Minibinder design against an alphaproteobacterial host attachment protein

Target, a host attachment protein from Alphaproteobacteria (possibly a single domain): MTELKKGTWVVVTDSEKALFLRNLTDHDDPNLDVFDEEEQENPSDREQGANKPGRMHDTGMGHRSSMDDTDWHELQKERFAADLAEHLYEEAHKGAFDELVLVASPQVLGDLRREMHKEVAAKVVAEVPKTLTNHPVDKIESLVKKELDAA

Starting minibinder, 64 residues: NPPSSDELTEEEIRLLRALRRLVRQARGARELDEVEALAFLYRRRFPNMYRYFMGYLRYNRRFQ

Co-folded model of the target and the binder:
Amino acid sequence: MTELKKGTWVVVTDSEKALFLRNLTDHDDPNLDVFDEEEQENPSDREQGANKPGRMHDTGMGHRSSMDDTDWHELQKERFAADLAEHLYEEAHKGAFDELVLVASPQVLGDLRREMHKEVAAKVVAEVPKTLTNHPVDKIESLVKKELDAA
Amino acid sequence: NPPSSDELTEEEIRLLRALRRLVRQARGARELDEVEALAFLYRRRFPNMYRYFMGYLRYNRRFQ
């Protein structure tokens, strides 16, 4: 059984949004505090094309004319996973957490494993293969505890 | 950014749980407003508990 210790971060994510929770108490009676939320920004989505000289990176490159929506969606998911992995690396260096629980679909967990720095991956004590980004905290708490107890 | 990691006393934890239970039982935005008003009475006596509860409540309102 993996224990959800005080101070452990629980990161609940999908391909567009991440919730950052921290256990304020112990494993037997956890209380997760939602202390931050990161959502995929698409700052160039309604702007000019990407990779043009002398401008911001820009996602307007033919979205309406030639871009396969599936290909664009996959690119956004990869960017989000990479951004999340970098954020976790920065926070780990600040000593913000000692242990990390990841909560995401198997695909997103795979993406994160590929993108995470090894120092962060070493802090991952459990993975919960569920998409819970649109659930109340109490549901997230109970499902995480249930998965950790069954593990 | 993560909030302060200040410890909660046993009394504060019990109150936080009670307030969160009321949120779970609330049947709409009006009842959530009532729980928020109740929690506000503790903001000066239990500021860390209040801050954690307000984070929980703000997030939970999405689901009402």

The site on the target combined a largely nonpolar surface (L19, L24, V34, P136, V137) with acidic residues (D29, D33, E37, D138, E141). The binder met it through helices 1 and 3 and its N-terminal loop. All structures and binding effects described here were predicted by computation, and none was measured experimentally. Each round altered the template, meaning the best design up to that point.

Round 1. G55S replaced a helix 3 glycine that had no lasting contact with the target. The variant was predicted to bind better and became the template. The serine hydrogen-bonded to target D33 and the backbone of V34, suggesting that a small hydroxyl side chain could reach polar partners that glycine had left unused.

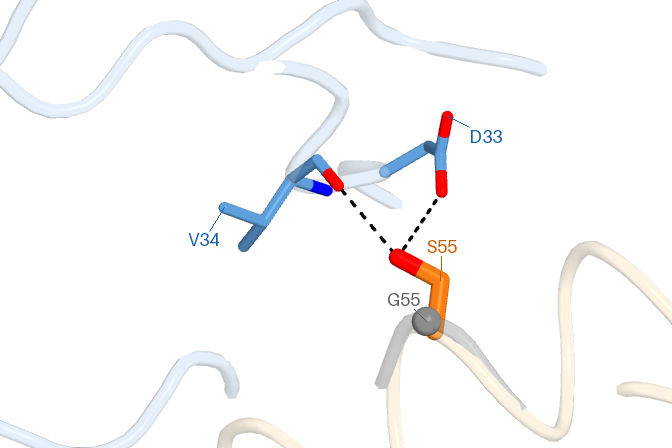
G55S beside target D33 and V34, with the old residue in gray, the new side chain in orange and target residues in blue. Throughout, dashed lines are the polar contacts of just the one model drawn; some don't hold up in repeat predictions, and the text doesn't count them.

Round 2. I13V, R14V, Y50F and N60S were made together. Binder I13 had rested on target T25 and N60 had grazed target P136, while R14 and Y50 had no steady contacts. The set was expected to enhance affinity, and all four were carried forward. V13 still lay against target T25, the other new residues made no steady contact, and binder L8 now touched target L24. These small shifts did not clearly explain the gain, and no single substitution could be credited.

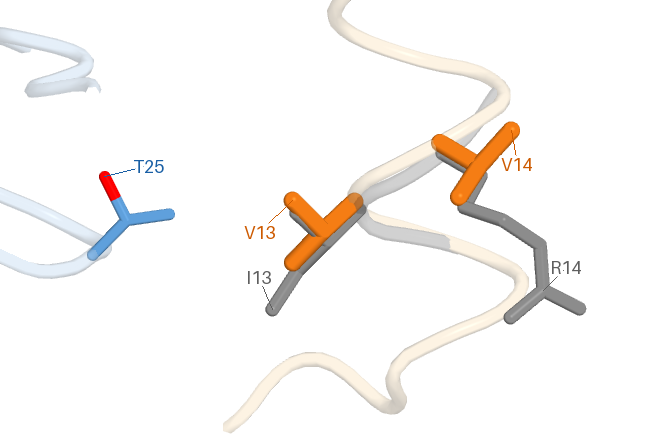
I13V and R14V near target T25.

Round 3. This round combined D6N, Y52W, Y59L and R62K. Binder D6 had brushed target R22, and Y52 had covered target L24 and D33. Y59 had nestled against target L19, V34, P136 and V137 and hydrogen-bonded to the H135 backbone, while R62 had formed a salt bridge with target E37, close to the like-charged K17. Predicted binding was far worse, and the template was kept. The variant could not be placed reliably on the target. Losing the helix 3 tyrosines was a plausible but unisolated cause.

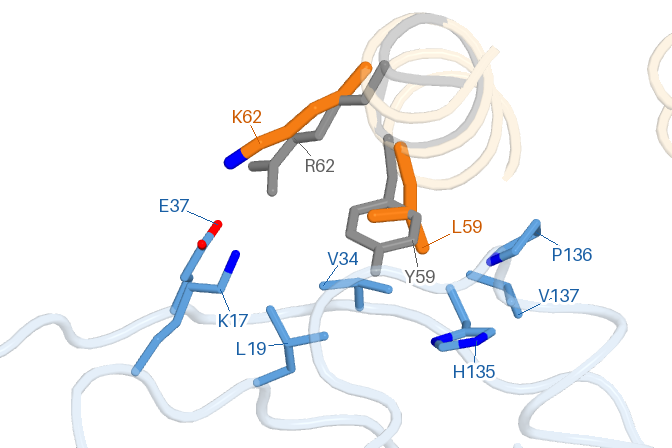
Y59L and R62K overlaid on the template's pose, with target K17, L19, V34, E37 and H135 to V137.

Round 4. P3S changed a loop proline that, in this template, had no steady hold on the target. Predicted affinity was essentially unchanged, and P3 stayed. The serine also found no partner, consistent with a position that contributed little.

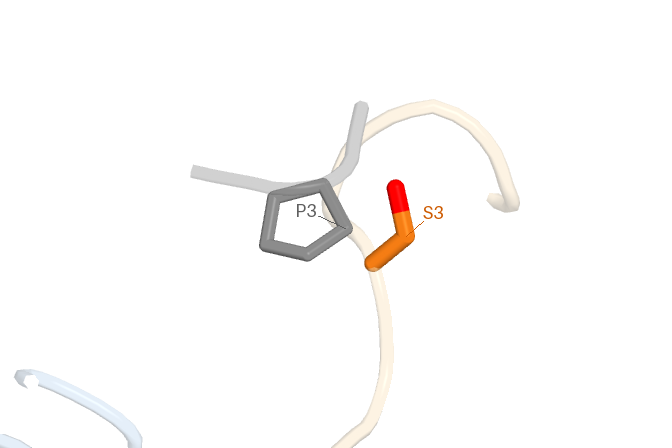
P3S, with no target residue near enough to draw.

Round 5. P2G, E7K, R24E and Y52M were introduced at once. Binder P2 had no regular partner, E7 and R24 had formed salt bridges with target K6 and D138 respectively, and Y52 had lain on target L24 and D33. The combination was expected to reduce affinity sharply and was dropped. No dependable bound arrangement emerged. Both charge reversals could have turned attraction into repulsion, although their effects could not be separated from the rest.

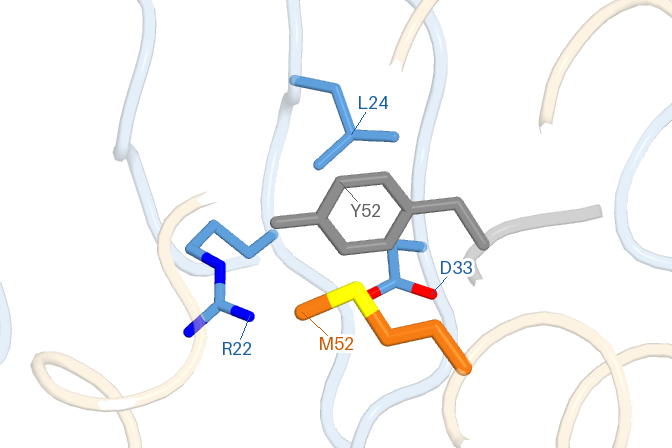
Y52M beside target R22, L24 and D33.

Round 6. The substitutions were D6L, R24W, S55Y and R62N. Binder D6 had skimmed target R22, R24 and R62 had paired with target D138 and E37, and S55 had hydrogen-bonded to target D33 and V34. This variant was predicted to bind far worse, so the template stood. Its position on the target was uncertain. Removing the arginines' charges and crowding a tyrosine into the serine's place may each have contributed.

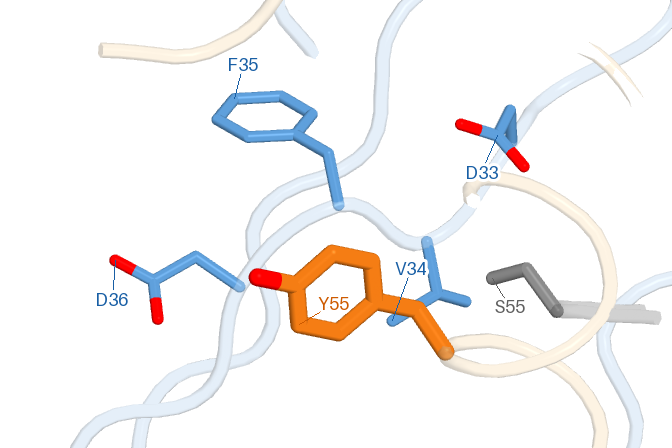
S55Y alongside target D33 to D36.

Round 7. R17Y replaced a helix 1 arginine that had lain against target D29, forming a salt bridge with it and a hydrogen bond to its backbone. The substitution was expected to reduce affinity and was not kept. The tyrosine leaned on target D29 and N31 and hydrogen-bonded to T25 and the backbones of D29 and P30. These neutral contacts apparently did not make up for a positive charge beside an acidic loop.

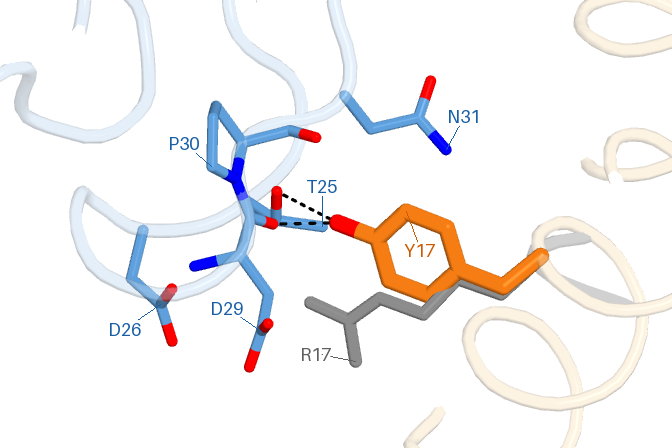
R17Y among target T25, D26, D29, P30 and N31.

Round 8. D6S, E7D, R24H and Y52W were tried as a set. Binder D6 had lightly touched target R22, E7 and R24 had paired with target K6 and D138, and Y52 had sat on target L24 and D33. A large loss of affinity was predicted, and the set was discarded. There was no trustworthy complex to inspect. Histidine, shorter than arginine and mostly neutral, probably suited D138 less well, and tryptophan may have been too bulky, but neither was tested alone.

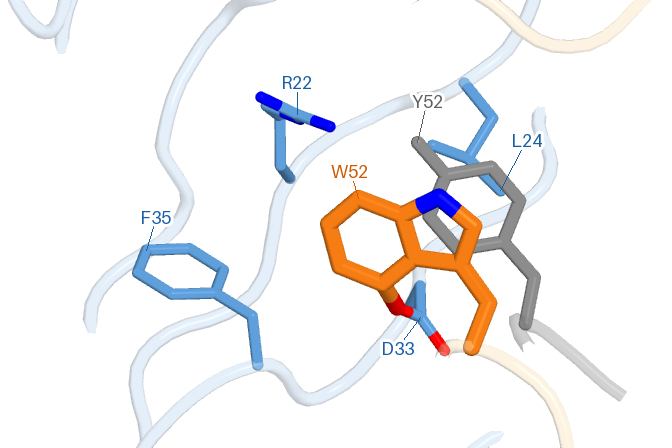
Y52W beside target R22, L24, D33 and F35.

Round 9. E7R reversed the charge of the loop glutamate that had formed a salt bridge with target K6. The design was predicted to bind worse, and E7 was retained. The arginine sat near the same lysine, so repulsion had probably replaced attraction.

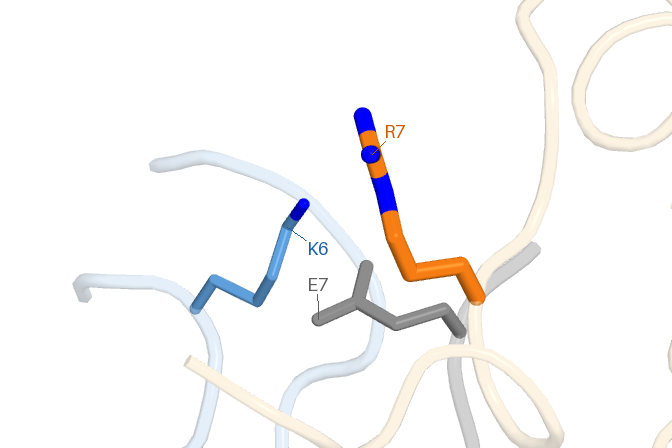
E7R next to target K6.

Round 10. V35I altered a helix 2 valine with no stable target contact. Expected affinity stayed about level, and the template was unchanged. The isoleucine also made no steady contact, so its extra methyl group presumably added nothing to the interface.

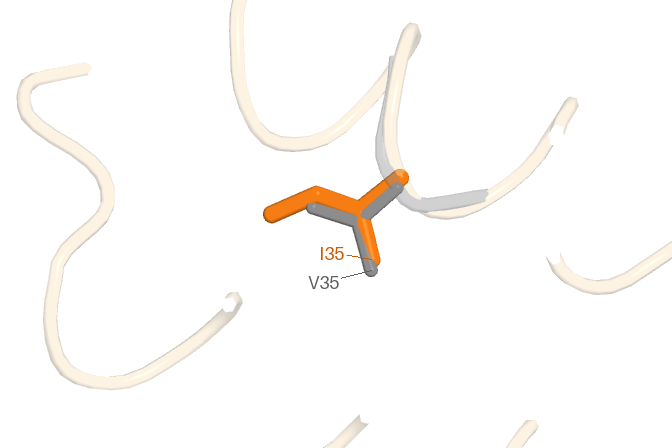
V35I, with no target residue in drawing range.

Round 11. F63Y added a hydroxyl to the helix 3 ring that had rested on target N134, H135 and P136. The variant was predicted to bind far worse and was set aside. The tyrosine touched the same residues, while binder L8 lost contact with target L24 and binder R62 was no longer near target K17. The contacts did not explain so large a loss, though the hydroxyl may have been costly to accommodate against this loop.

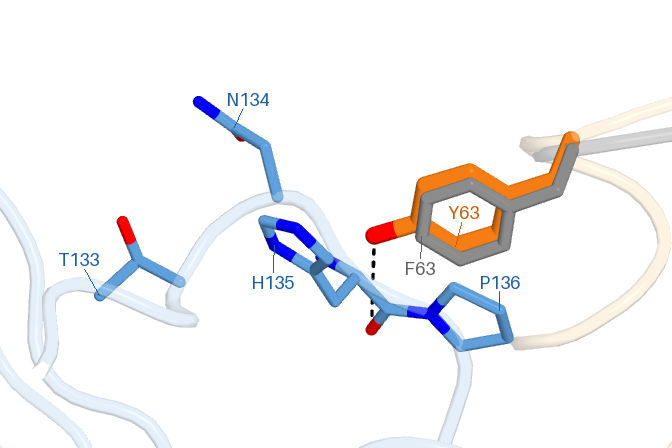
F63Y against target T133 to P136.

Round 12. R17E put an acid in place of the arginine that had engaged the side chain and backbone of target D29. Lower affinity was expected, and R17 remained. The glutamate hydrogen-bonded to target N31 but gave up the D29 contacts, and binder L8 came away from target L24. Together with R17Y, this pointed to a preference for positive charge here.

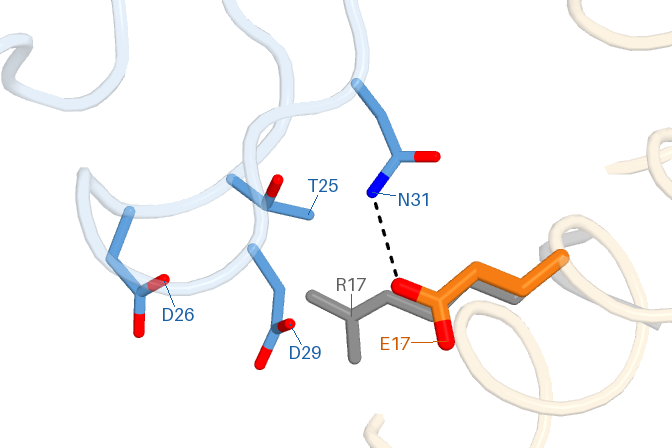
R17E near target T25, D26, D29 and N31.

Round 13. L16Y enlarged a helix 1 leucine that had only just reached target L24 and N31. It was expected to enhance affinity, and the variant became the template. The ring settled against both residues, probably filling space that leucine had left open. Binder R17 exchanged its hydrogen bond to the target D29 backbone for one to N31. Binder E7 and L8 lost their contacts with target K6 and L24, suggesting that these were dispensable in the new design.

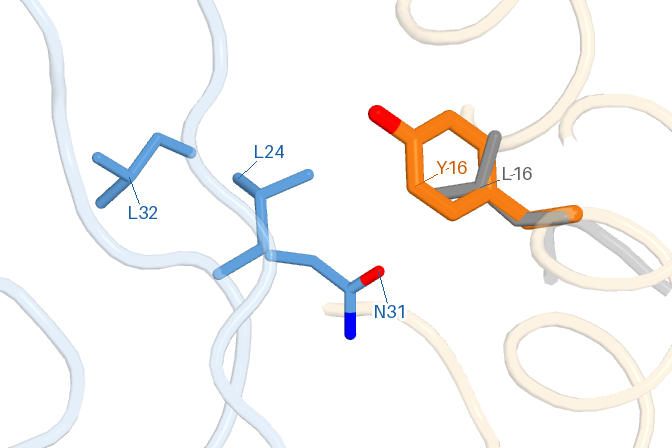
L16Y beside target L24, N31 and L32.

Round 14. Y59L, now on its own, replaced the tyrosine that had spanned target L19, V34, P136 and V137 and hydrogen-bonded to the H135 backbone. Binding was predicted to be worse, and Y59 was kept. The leucine reached only target V34, and the hydrogen bonds from binder R20 to target N31 and from binder S55 to target D33 disappeared, although R17 regained the target D29 backbone. Leucine was probably too short to bridge the patch, and it had no hydroxyl to offer.

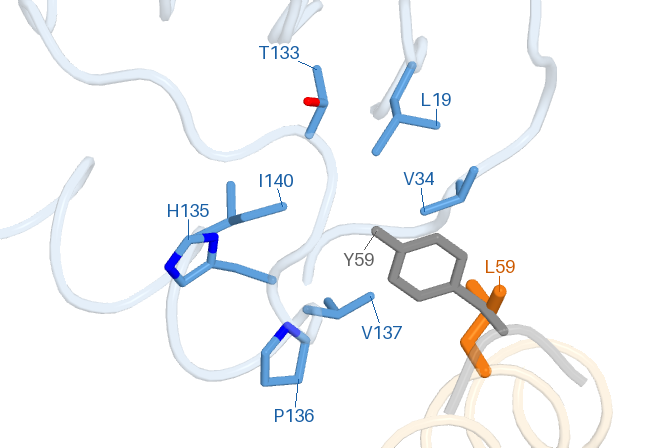
Y59L among target L19, V34, H135, P136, V137 and I140.

Round 15. R17Q, R20Q, Y52D and F63Y were combined. Binder R17 had paired with target D29 and R20 with target D138 and E141, and both had hydrogen-bonded to target N31. Y52 had covered target L24 and D33, and F63 the target's N134 to P136 loop. The set was expected to reduce affinity greatly and was not adopted. No reliable binding mode was found. Lost salt bridges and a new acid beside target D33 were possible causes, as was F63Y.

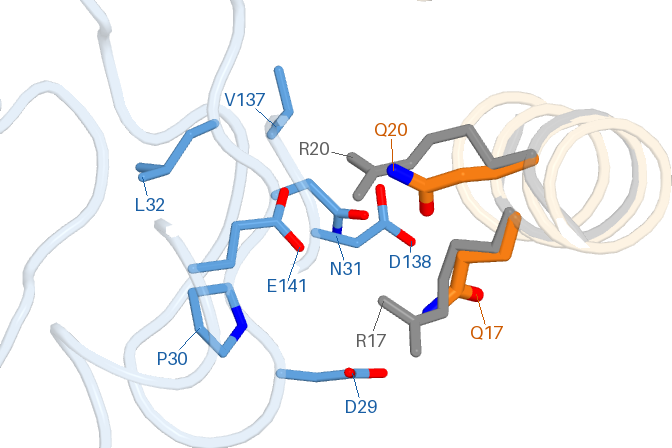
R20Q and R17Q overlaid on the template's pose, with target D29, N31, D138 and E141.

Round 16. F63Y was tried alone on the template carrying Y16, where the phenylalanine still lay on target N134, H135 and P136. The variant was predicted to bind worse, and F63 stayed. The tyrosine kept those contacts and added a hydrogen bond to the target H135 backbone, while binder R17 switched from target N31 to the D29 backbone. The new bond may not have repaid the cost of removing water from the hydroxyl.

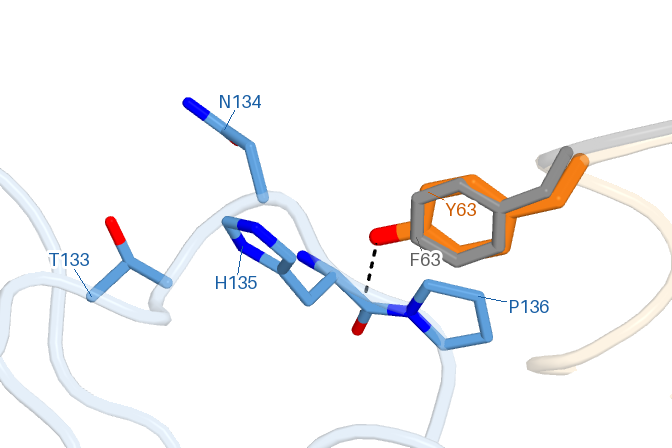
F63Y beside target T133, N134, H135 and P136.

Round 17. R20S shortened the helix 1 arginine that had formed salt bridges with target D138 and E141 and hydrogen-bonded to N31. This was expected to reduce affinity, and the template stood. The serine had no steady partner, and binder Y56 no longer packed against target D138. Binder R17 gained a salt bridge with target D26 and a hydrogen bond to the D29 backbone, which apparently did not compensate for the lost reach and charge.

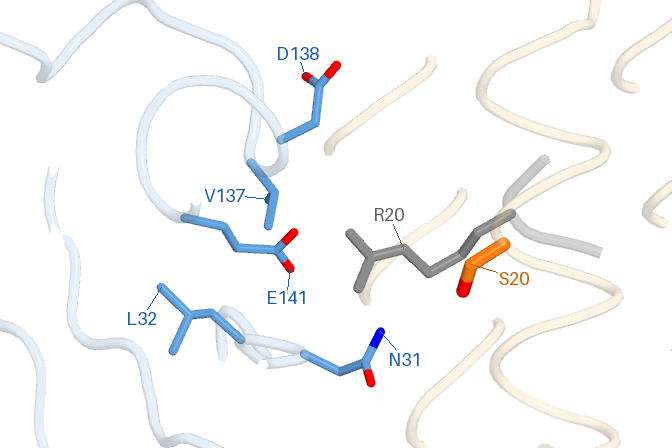
R20S near target N31, L32, V137, D138 and E141.

The best design was the template from round 13, which carried I13V, R14V, L16Y, Y50F, G55S and N60S. It was predicted to bind far better than the starting design, and its interface was modelled with confidence.

Final sequence: NPPSSDELTEEEVVLYRALRRLVRQARGARELDEVEALAFLYRRRFPNMFRYFMSYLRYSRRFQ

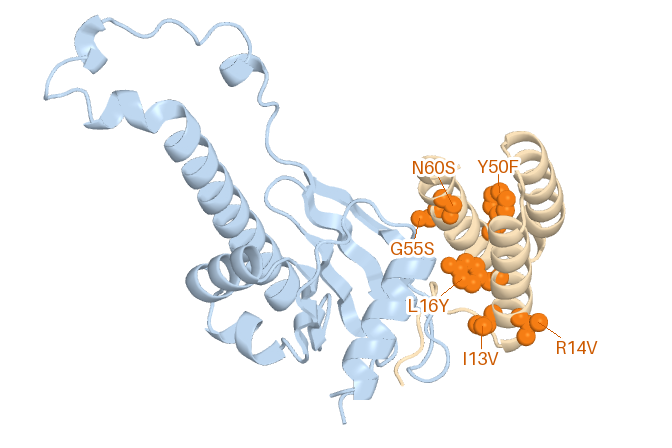
The final complex, with the target in pale blue, the binder in pale orange and side chains that differ from the start as orange spheres.

On binder helix 1, the predictions favored long, positively charged side chains facing the target's acids, with R17 at target D29 and R20 at target D138 and E141. They also favored tyrosine over leucine at position 16, against target L24 and N31. On helix 3, they favored a small hydrogen-bonding serine at 55 beside target D33 and V34, a tyrosine at 59 spanning the nonpolar patch, and a phenylalanine at 63 on the target's N134 to P136 loop. Binder R24, Y52, Y56 and R62 also carried the modelled interface, but their requirements were less certain, because Y56 was never varied and the others changed only in combinations.

The predictions argued against removing the positive charge at binder position 17 or 20, placing a positive residue at 7 beside target K6, shrinking 59 to leucine, or adding a hydroxyl at 63, even when the replacement made new hydrogen bonds.